Designing a minibinder against a zinc/iron-chelating domain-containing protein

The target was a zinc/iron-chelating domain-containing protein from Saprolegniaceae, and the sequence used may represent a single domain. Its site comprised an arginine-rich helix, the strand following it, and neighbouring segments that included a cysteine-containing loop.

Target sequence: MASLLQAGRCRRLSSAPWFKDGLAFTCTKCGNCCSGRAGSVRFNDDEAATMAAKMNTTVSVFLEKYTRRQGRGNLSFYQLKEVRKNKDDGFDCIFLDRKKIRGKATCSLYEARPTQCRTWPFWPETLESKATWNKTKETCPGINKGPNKSVDEVQAQMDATRAWRRSLELRAPRKRPARATARLADDEQ

Starting minibinder, 87 residues: MDDDDPEEVLVRIFDILREALRYAEREGLRIVRERRDDDDPIILRGERRRRDDDGEEYEVDIKAYLYRMRHPHGGFYELSINYYRRD

Structure prediction before any mutation:
Amino acid sequence: MASLLQAGRCRRLSSAPWFKDGLAFTCTKCGNCCSGRAGSVRFNDDEAATMAAKMNTTVSVFLEKYTRRQGRGNLSFYQLKEVRKNKDDGFDCIFLDRKKIRGKATCSLYEARPTQCRTWPFWPETLESKATWNKTKETCPGINKGPNKSVDEVQAQMDATRAWRRSLELRAPRKRPARATARLADDEQ
Amino acid sequence: MDDDDPEEVLVRIFDILREALRYAEREGLRIVRERRDDDDPIILRGERRRRDDDGEEYEVDIKAYLYRMRHPHGGFYELSINYYRRD
Repeated sequence: MASLLQAGRCRRLSSAPWFKDGLAFTCTKCGNCCSGRAGSVRFNDDEAATMAAKMNTTVSVFLEKYTRRQGRGNLSFYQLKEVRKNKDDGFDCIFLDRKKIRGKATCSLYEARPTQCRTWPFWPETLESKATWNKTKETCPGINKGPNKSVDEVQAQMDATRAWRRSLELRAPRKRPARATARLADDEQ
Repeated sequence: MDDDDPEEVLVRIFDILREALRYAEREGLRIVRERRDDDDPIILRGERRRRDDDGEEYEVDIKAYLYRMRHPHGGFYELSINYYRRD
């Protein structure tokens, strides 16, 4: 049994992030995070179940109707479908709705968004420095607007993104390969 | 032919390129082709010795691909490491 004192046993690290005073952010419903160059919105099994439930369907039907299988080598994964916006190689996420609210673009699955979408713009790469954060305003007009998000809230969103990214990691061993064929010496032994 | 069944596949995810490259270096992987554009991976190779269930050593060729996983407003890096028993 450790003799550690209860009070103060957990301390924040000595180095504070550059966003120690928090960051302002609000969604302006511009749709830019859900449109543009072709992208890849991935999700895990729990997120697939959540989205399927919101759509009142089974996971199997959800995957068939709203997702696309992609892969490299022996691996494949599902991602949300995209719809080509025009001939300029622009794409919209299949759940981006440009009609329900005049002049706005909103996610029709907003409350069921997978982690990748839910934590935007608080991703490791946007938070790398004050400069990278401010450059994100070029695509997300809600940056530095609206209520201040505390450092703890910003950190929690970044940590959730990292945890989600780590969940994409895998190790897939196969059966050990049979030995290279030896001559039929086994017949004599 | 190039995607013969590997005996093991490992996928690692990194937030920034430098982290992915440092990991690859520690694993003994060397770059054999740089990325030509955003959609092309960096190709890496390496070699390793392993033992089978009988304790006999065999050679393993490693073929790895480092992709930038783009999202419209950011991205991260996926390193796919494939281990092939050398016949």

All structures and outcomes described here were computed, and none was tested by experiment.

In the starting model, the binder's first strand paired through backbone hydrogen bonds with target L170 and A172. Binder D15 and F76 lay against the arginine-rich helix, while binder H73 reached target N32 and C33. Each design was made from, and compared with, the best one so far, called the template.

The first design carried E7D, at a first-strand glutamate that only grazed target P173 and R174. The change was predicted to be neutral, and the template stayed. The shorter aspartate formed a salt bridge with target R176, while binder R85 lost its contact with target P177, so gain and loss may have cancelled.

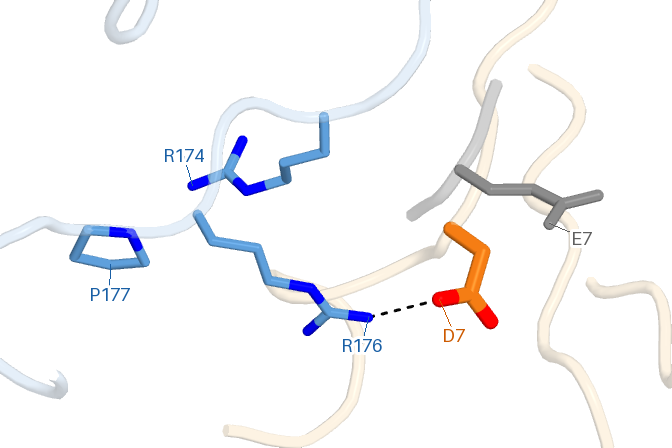
E7D is shown near target R174, R176 and P177, with the old side chain gray, the new one orange and target residues blue. The close-ups each come from a single predicted structure, whose polar contacts are dashed; the discussion ignores those that don't recur across predictions.

D15N+R70A removed charges from separate regions. Binder D15, in a loop, had rested on target P124 and formed salt bridges with R162 and R165, and binder R70, in the fourth strand, had lain against target R37. Computed binding went down sharply, and the pair was discarded. The model could not place the binder reliably. Loss of the salt bridges may have contributed, but neither change was tested alone.

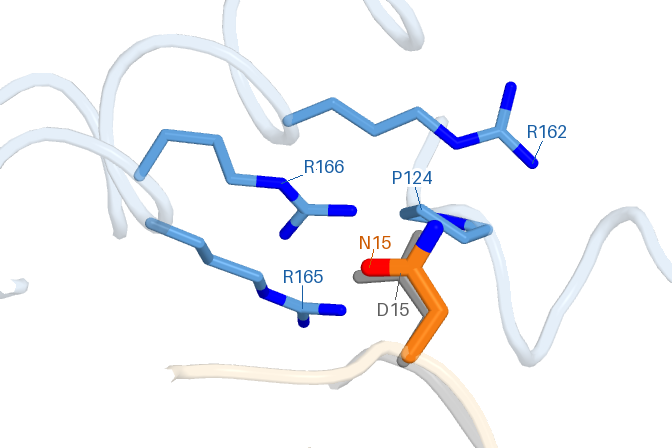
D15N is overlaid on the template's pose beside target P124, R162, R165 and R166.

D15E+P72E lengthened the same aspartate and replaced a loop proline that brushed target S35. This design underperformed in silico and was dropped. The binder shifted, with E15 keeping target P124 and the bridge to R162 but losing the bridge to R165. Binder E72 only skimmed target R37 and T139. The longer acid may have fitted the arginines less well, although E72 could share responsibility.

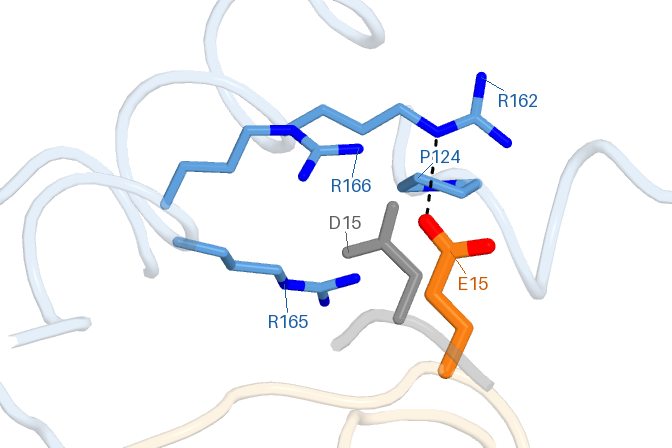
D15E appears with target P124, R162, R165 and R166.

V9W+G74K enlarged two binder residues. V9 had touched target L75 and paired with the backbone of A172, while G74, in the fifth strand, had lightly contacted target W123 and E125. By the model, the result was much less likely to bind, and it was set aside. No dependable binding arrangement emerged. Tryptophan may have crowded the paired strands, or lysine may have strained a backbone suited to glycine.

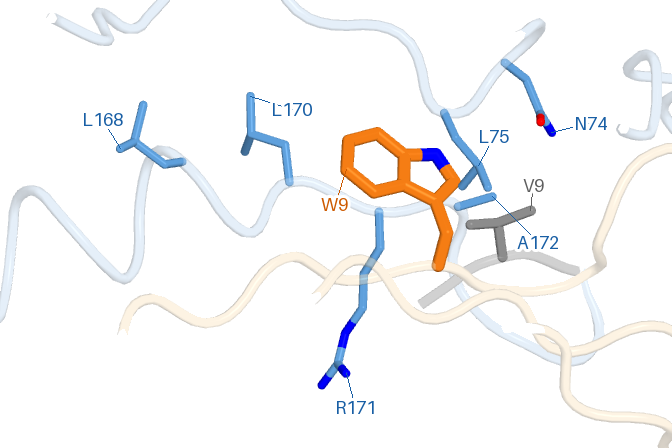
V9W is drawn among target N74, L75, L170 and A172.

F76T replaced a fifth-strand phenylalanine that sat against target W164, R165 and L168. The change was predicted to be strongly deleterious and was not kept. The binder no longer had a well-defined position. Threonine, being small and polar, probably could not cover the largely nonpolar patch beneath the ring.

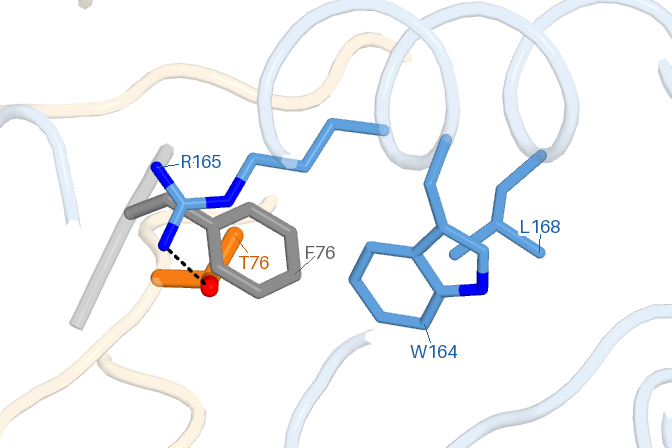
F76T is shown beside target W164, R165 and L168.

R70Q altered the binder arginine that lay against target R37. Computed binding hardly moved, leaving the template as it was. Glutamine made a hydrogen bond to R37, which suggested that contact here did not require a positive charge.

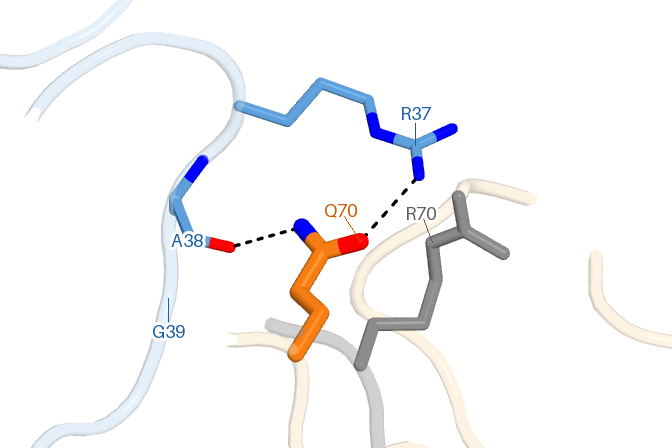
R70Q is pictured with target R37, A38 and G39.

V9L+P72H changed the binder valine beside target L75 and the proline at the edge of target S35. The design outperformed the template in silico and replaced it. Binder L9 kept the backbone pairing with target A172 and now leaned on L170. Binder H72 settled against target C33, C34 and S35 and hydrogen bonded to the backbone of S35 and R37, while binder H71 gained contact with target Q116. Histidine offers both a flat face and polar nitrogens, which plausibly suited this loop, but the benefit could not be assigned to either change alone.

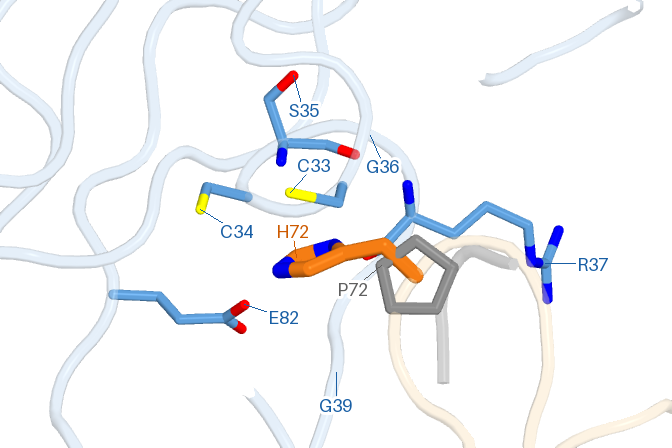
P72H is shown along target C33, C34, S35 and R37.

Y67T shortened a fourth-strand tyrosine that rested on target R72. It performed about as well as the template in silico and was not adopted. Threonine made no lasting target contact, and binder E78 lost a salt bridge to target R72, although binder H71 gained target V41. The contacts with this arginine therefore seemed dispensable.

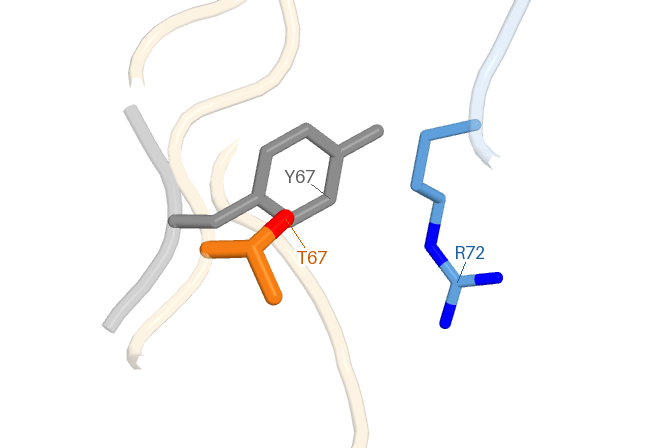
Y67T appears next to target R72.

I16Y changed a binder loop residue that had scarcely reached target E125 and E128. Computed binding went up, and this design became the template. Tyrosine lay across target P124, E125 and E128 and hydrogen bonded to the backbone of P124. Its longer reach and hydroxyl group probably turned a marginal contact into a useful one.

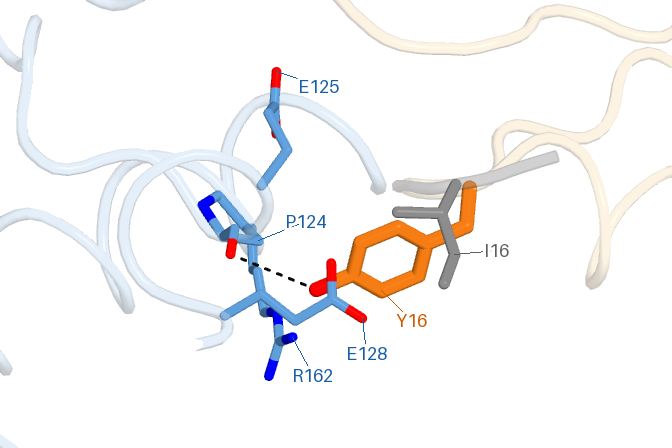
I16Y is drawn with target P124, E125, E128 and R162.

In L9S+D15L, serine replaced the binder leucine whose backbone paired with target A172, and leucine replaced the aspartate bridging target R162 and R165. The combination was predicted to be neutral and was not carried forward. In a shifted pose, S9 kept the pairing, touched target N74 and L75, and hydrogen bonded to the N74 backbone. L15 lay against target P124, R162 and R165. Elsewhere, binder P6 and E8 gained contacts, while V11, G75 and F76 lost some. An acid at position 15 was thus not indispensable, perhaps because leucine could use the hydrocarbon stems of the arginines, or because the other new contacts compensated.

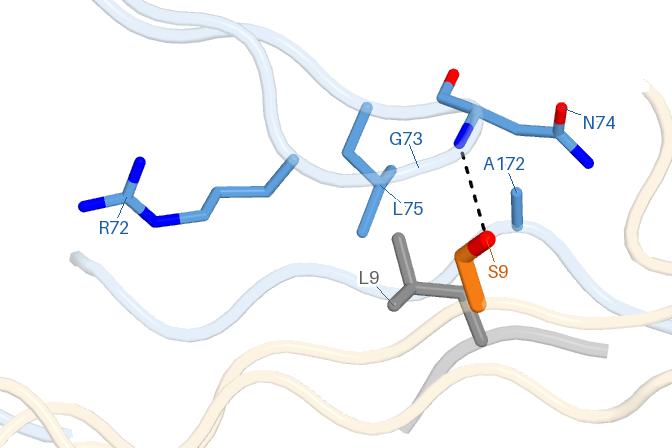
L9S is pictured near target N74, L75 and A172.

D15K+R50W reversed the binder charge facing target R162 and R165 and replaced a third-strand arginine that had no persistent target contact. The design underperformed by a wide margin in silico and was rejected. Its placement on the target was uncertain. Repulsion between lysine and the target arginines was a likely cause, though an effect of W50 on the binder's fold could not be excluded.

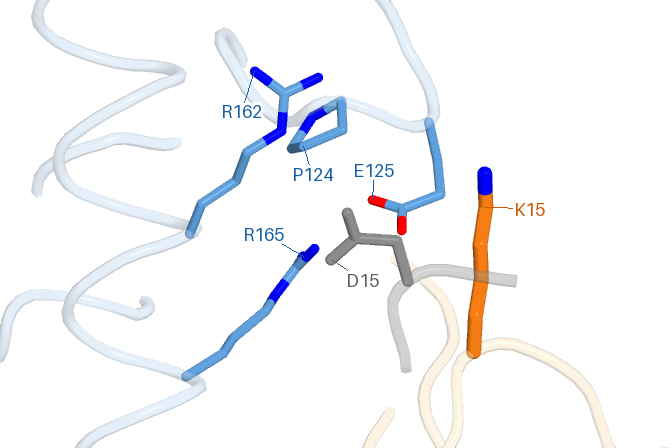
D15K is shown with target P124, E125, R162 and R165.

I13E put an acid in place of a first-strand isoleucine that touched target R165, L168 and E169 and bonded to E169 through its backbone. By the model, binding was about equally likely, and the template was retained. Glutamate preserved these contacts, and binder H72 gained a hydrogen bond to target E82. The backbone and the carbon stem of the side chain apparently sufficed here.

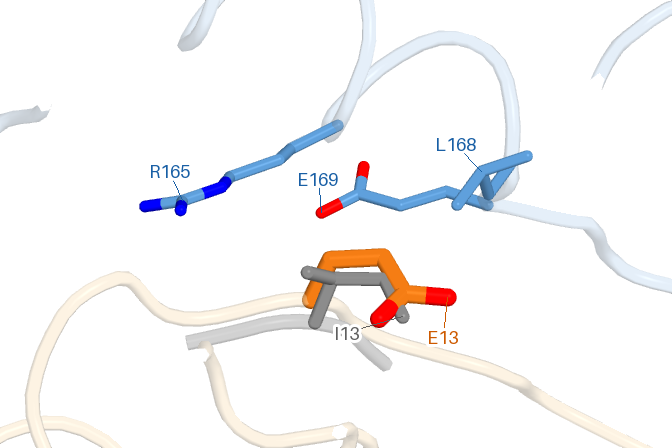
I13E appears beside target R165, L168 and E169.

R12N+F76R replaced a first-strand arginine that formed a salt bridge with target E169, together with the phenylalanine on target W164, R165 and L168. Computed binding fell steeply, so neither change was kept. The model found no convincing complex. As with F76T, loss of the ring was a plausible cause, possibly compounded by a positive charge near target R165 and by the missing salt bridge.

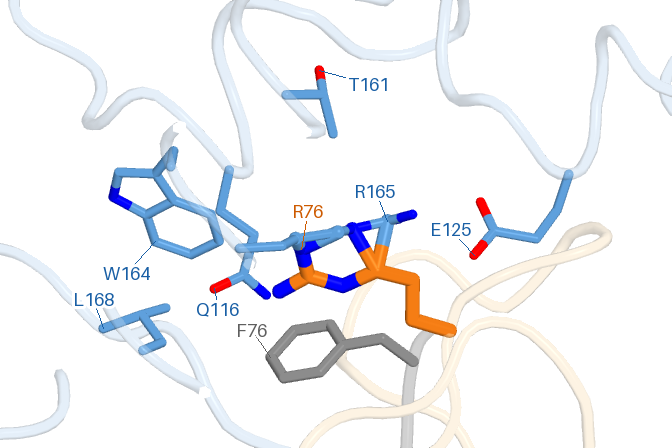
F76R is drawn among target T161, W164, R165 and L168.

R12E, made alone, reversed the charge of the binder arginine paired with target E169. It was predicted to be strongly deleterious and was discarded. The new glutamate sat close to E169, so attraction had probably given way to repulsion. An added hydrogen bond from binder H73 to target T139 did not make up the difference.

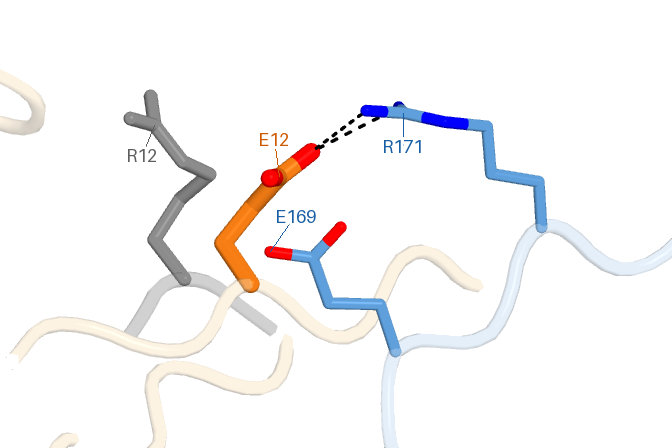
R12E is pictured with target E169 and R171.

R12D+R50P placed a shorter acid opposite target E169 and a proline at binder position 50, which had made no regular contact with the target. This design was far less likely to bind, by the model, and the template stood. No trustworthy pose was obtained. The result agreed with repulsion at position 12, but proline, which lacks a backbone amide hydrogen, could also have disrupted the third strand.

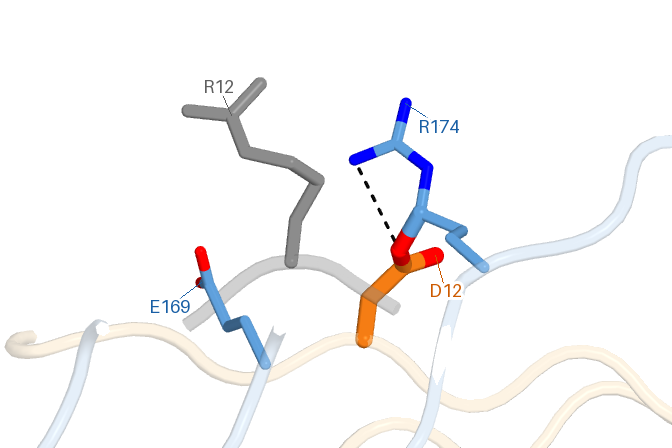
R12D is shown near target E169 and R174.

H71W+E78L changed a fourth-strand histidine that touched target V41, Q116 and W123 and a fifth-strand glutamate that formed a salt bridge with target R42. The pair was predicted to be beneficial and was adopted. The binder shifted, and W71 hydrogen bonded to target Q116 while lying against W123, T161, W164 and R165. L78 traded the salt bridge for contact with target L75 and F77. Nearby, binder H73 gained target C33 and W120, and binder H72 gave up C33 but bonded to E82, while binder Y67 and R70 lost contacts with target R72 and S40, respectively. Greater burial of nonpolar surface probably explained the gain, although the share of each change was unknown.

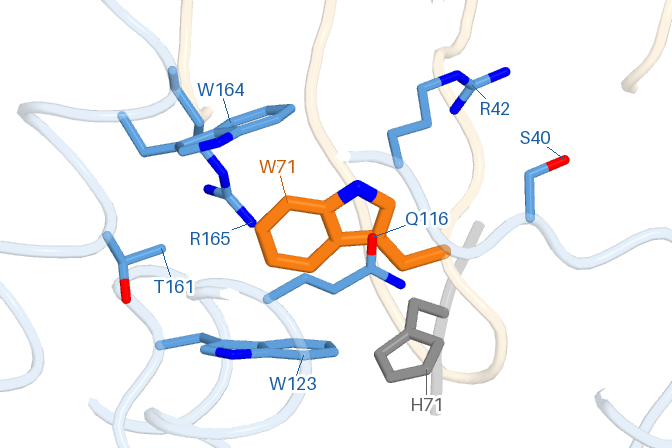
H71W appears among target Q116, W123, T161, W164 and R165.

This last design, V9L+I16Y+H71W+P72H+E78L, was the best overall. It far outperformed the starting design in silico, and its interface was predicted with confidence.

Final sequence: MDDDDPEELLVRIFDYLREALRYAEREGLRIVRERRDDDDPIILRGERRRRDDDGEEYEVDIKAYLYRMRWHHGGFYLLSINYYRRD

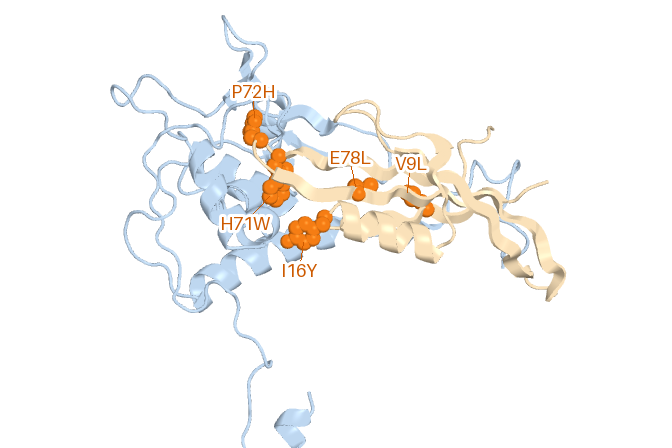
The whole final complex is shown with the target pale blue, the binder pale orange and the side chains that differ from the start as orange spheres.

Taken together, the predictions favored a binder whose first strand paired with target L170 and A172 through positions 11 and 9, and whose F76 covered target W164, R165 and L168. Around this core they favored tyrosine at binder position 16, against target P124, E125 and E128. They also favored histidine at 72 on the cysteine-containing loop together with leucine at 9, and tryptophan at 71 near the target tryptophans together with leucine at 78, each supported only as a pair. Aspartate at binder position 15 suited the target arginines, though leucine was tolerated alongside L9S. Arginine remained the preferred residue at 12, even though its salt bridge was not evident in the final pose. Binder positions 7, 13, 67 and 70 each accepted a substitution with little effect. The predictions argued most clearly against an acid at 12 and against losing the ring at 76. With less certainty, because the changes came in pairs, they also disfavored lysine, asparagine or glutamate at 15 and the added bulk of V9W+G74K.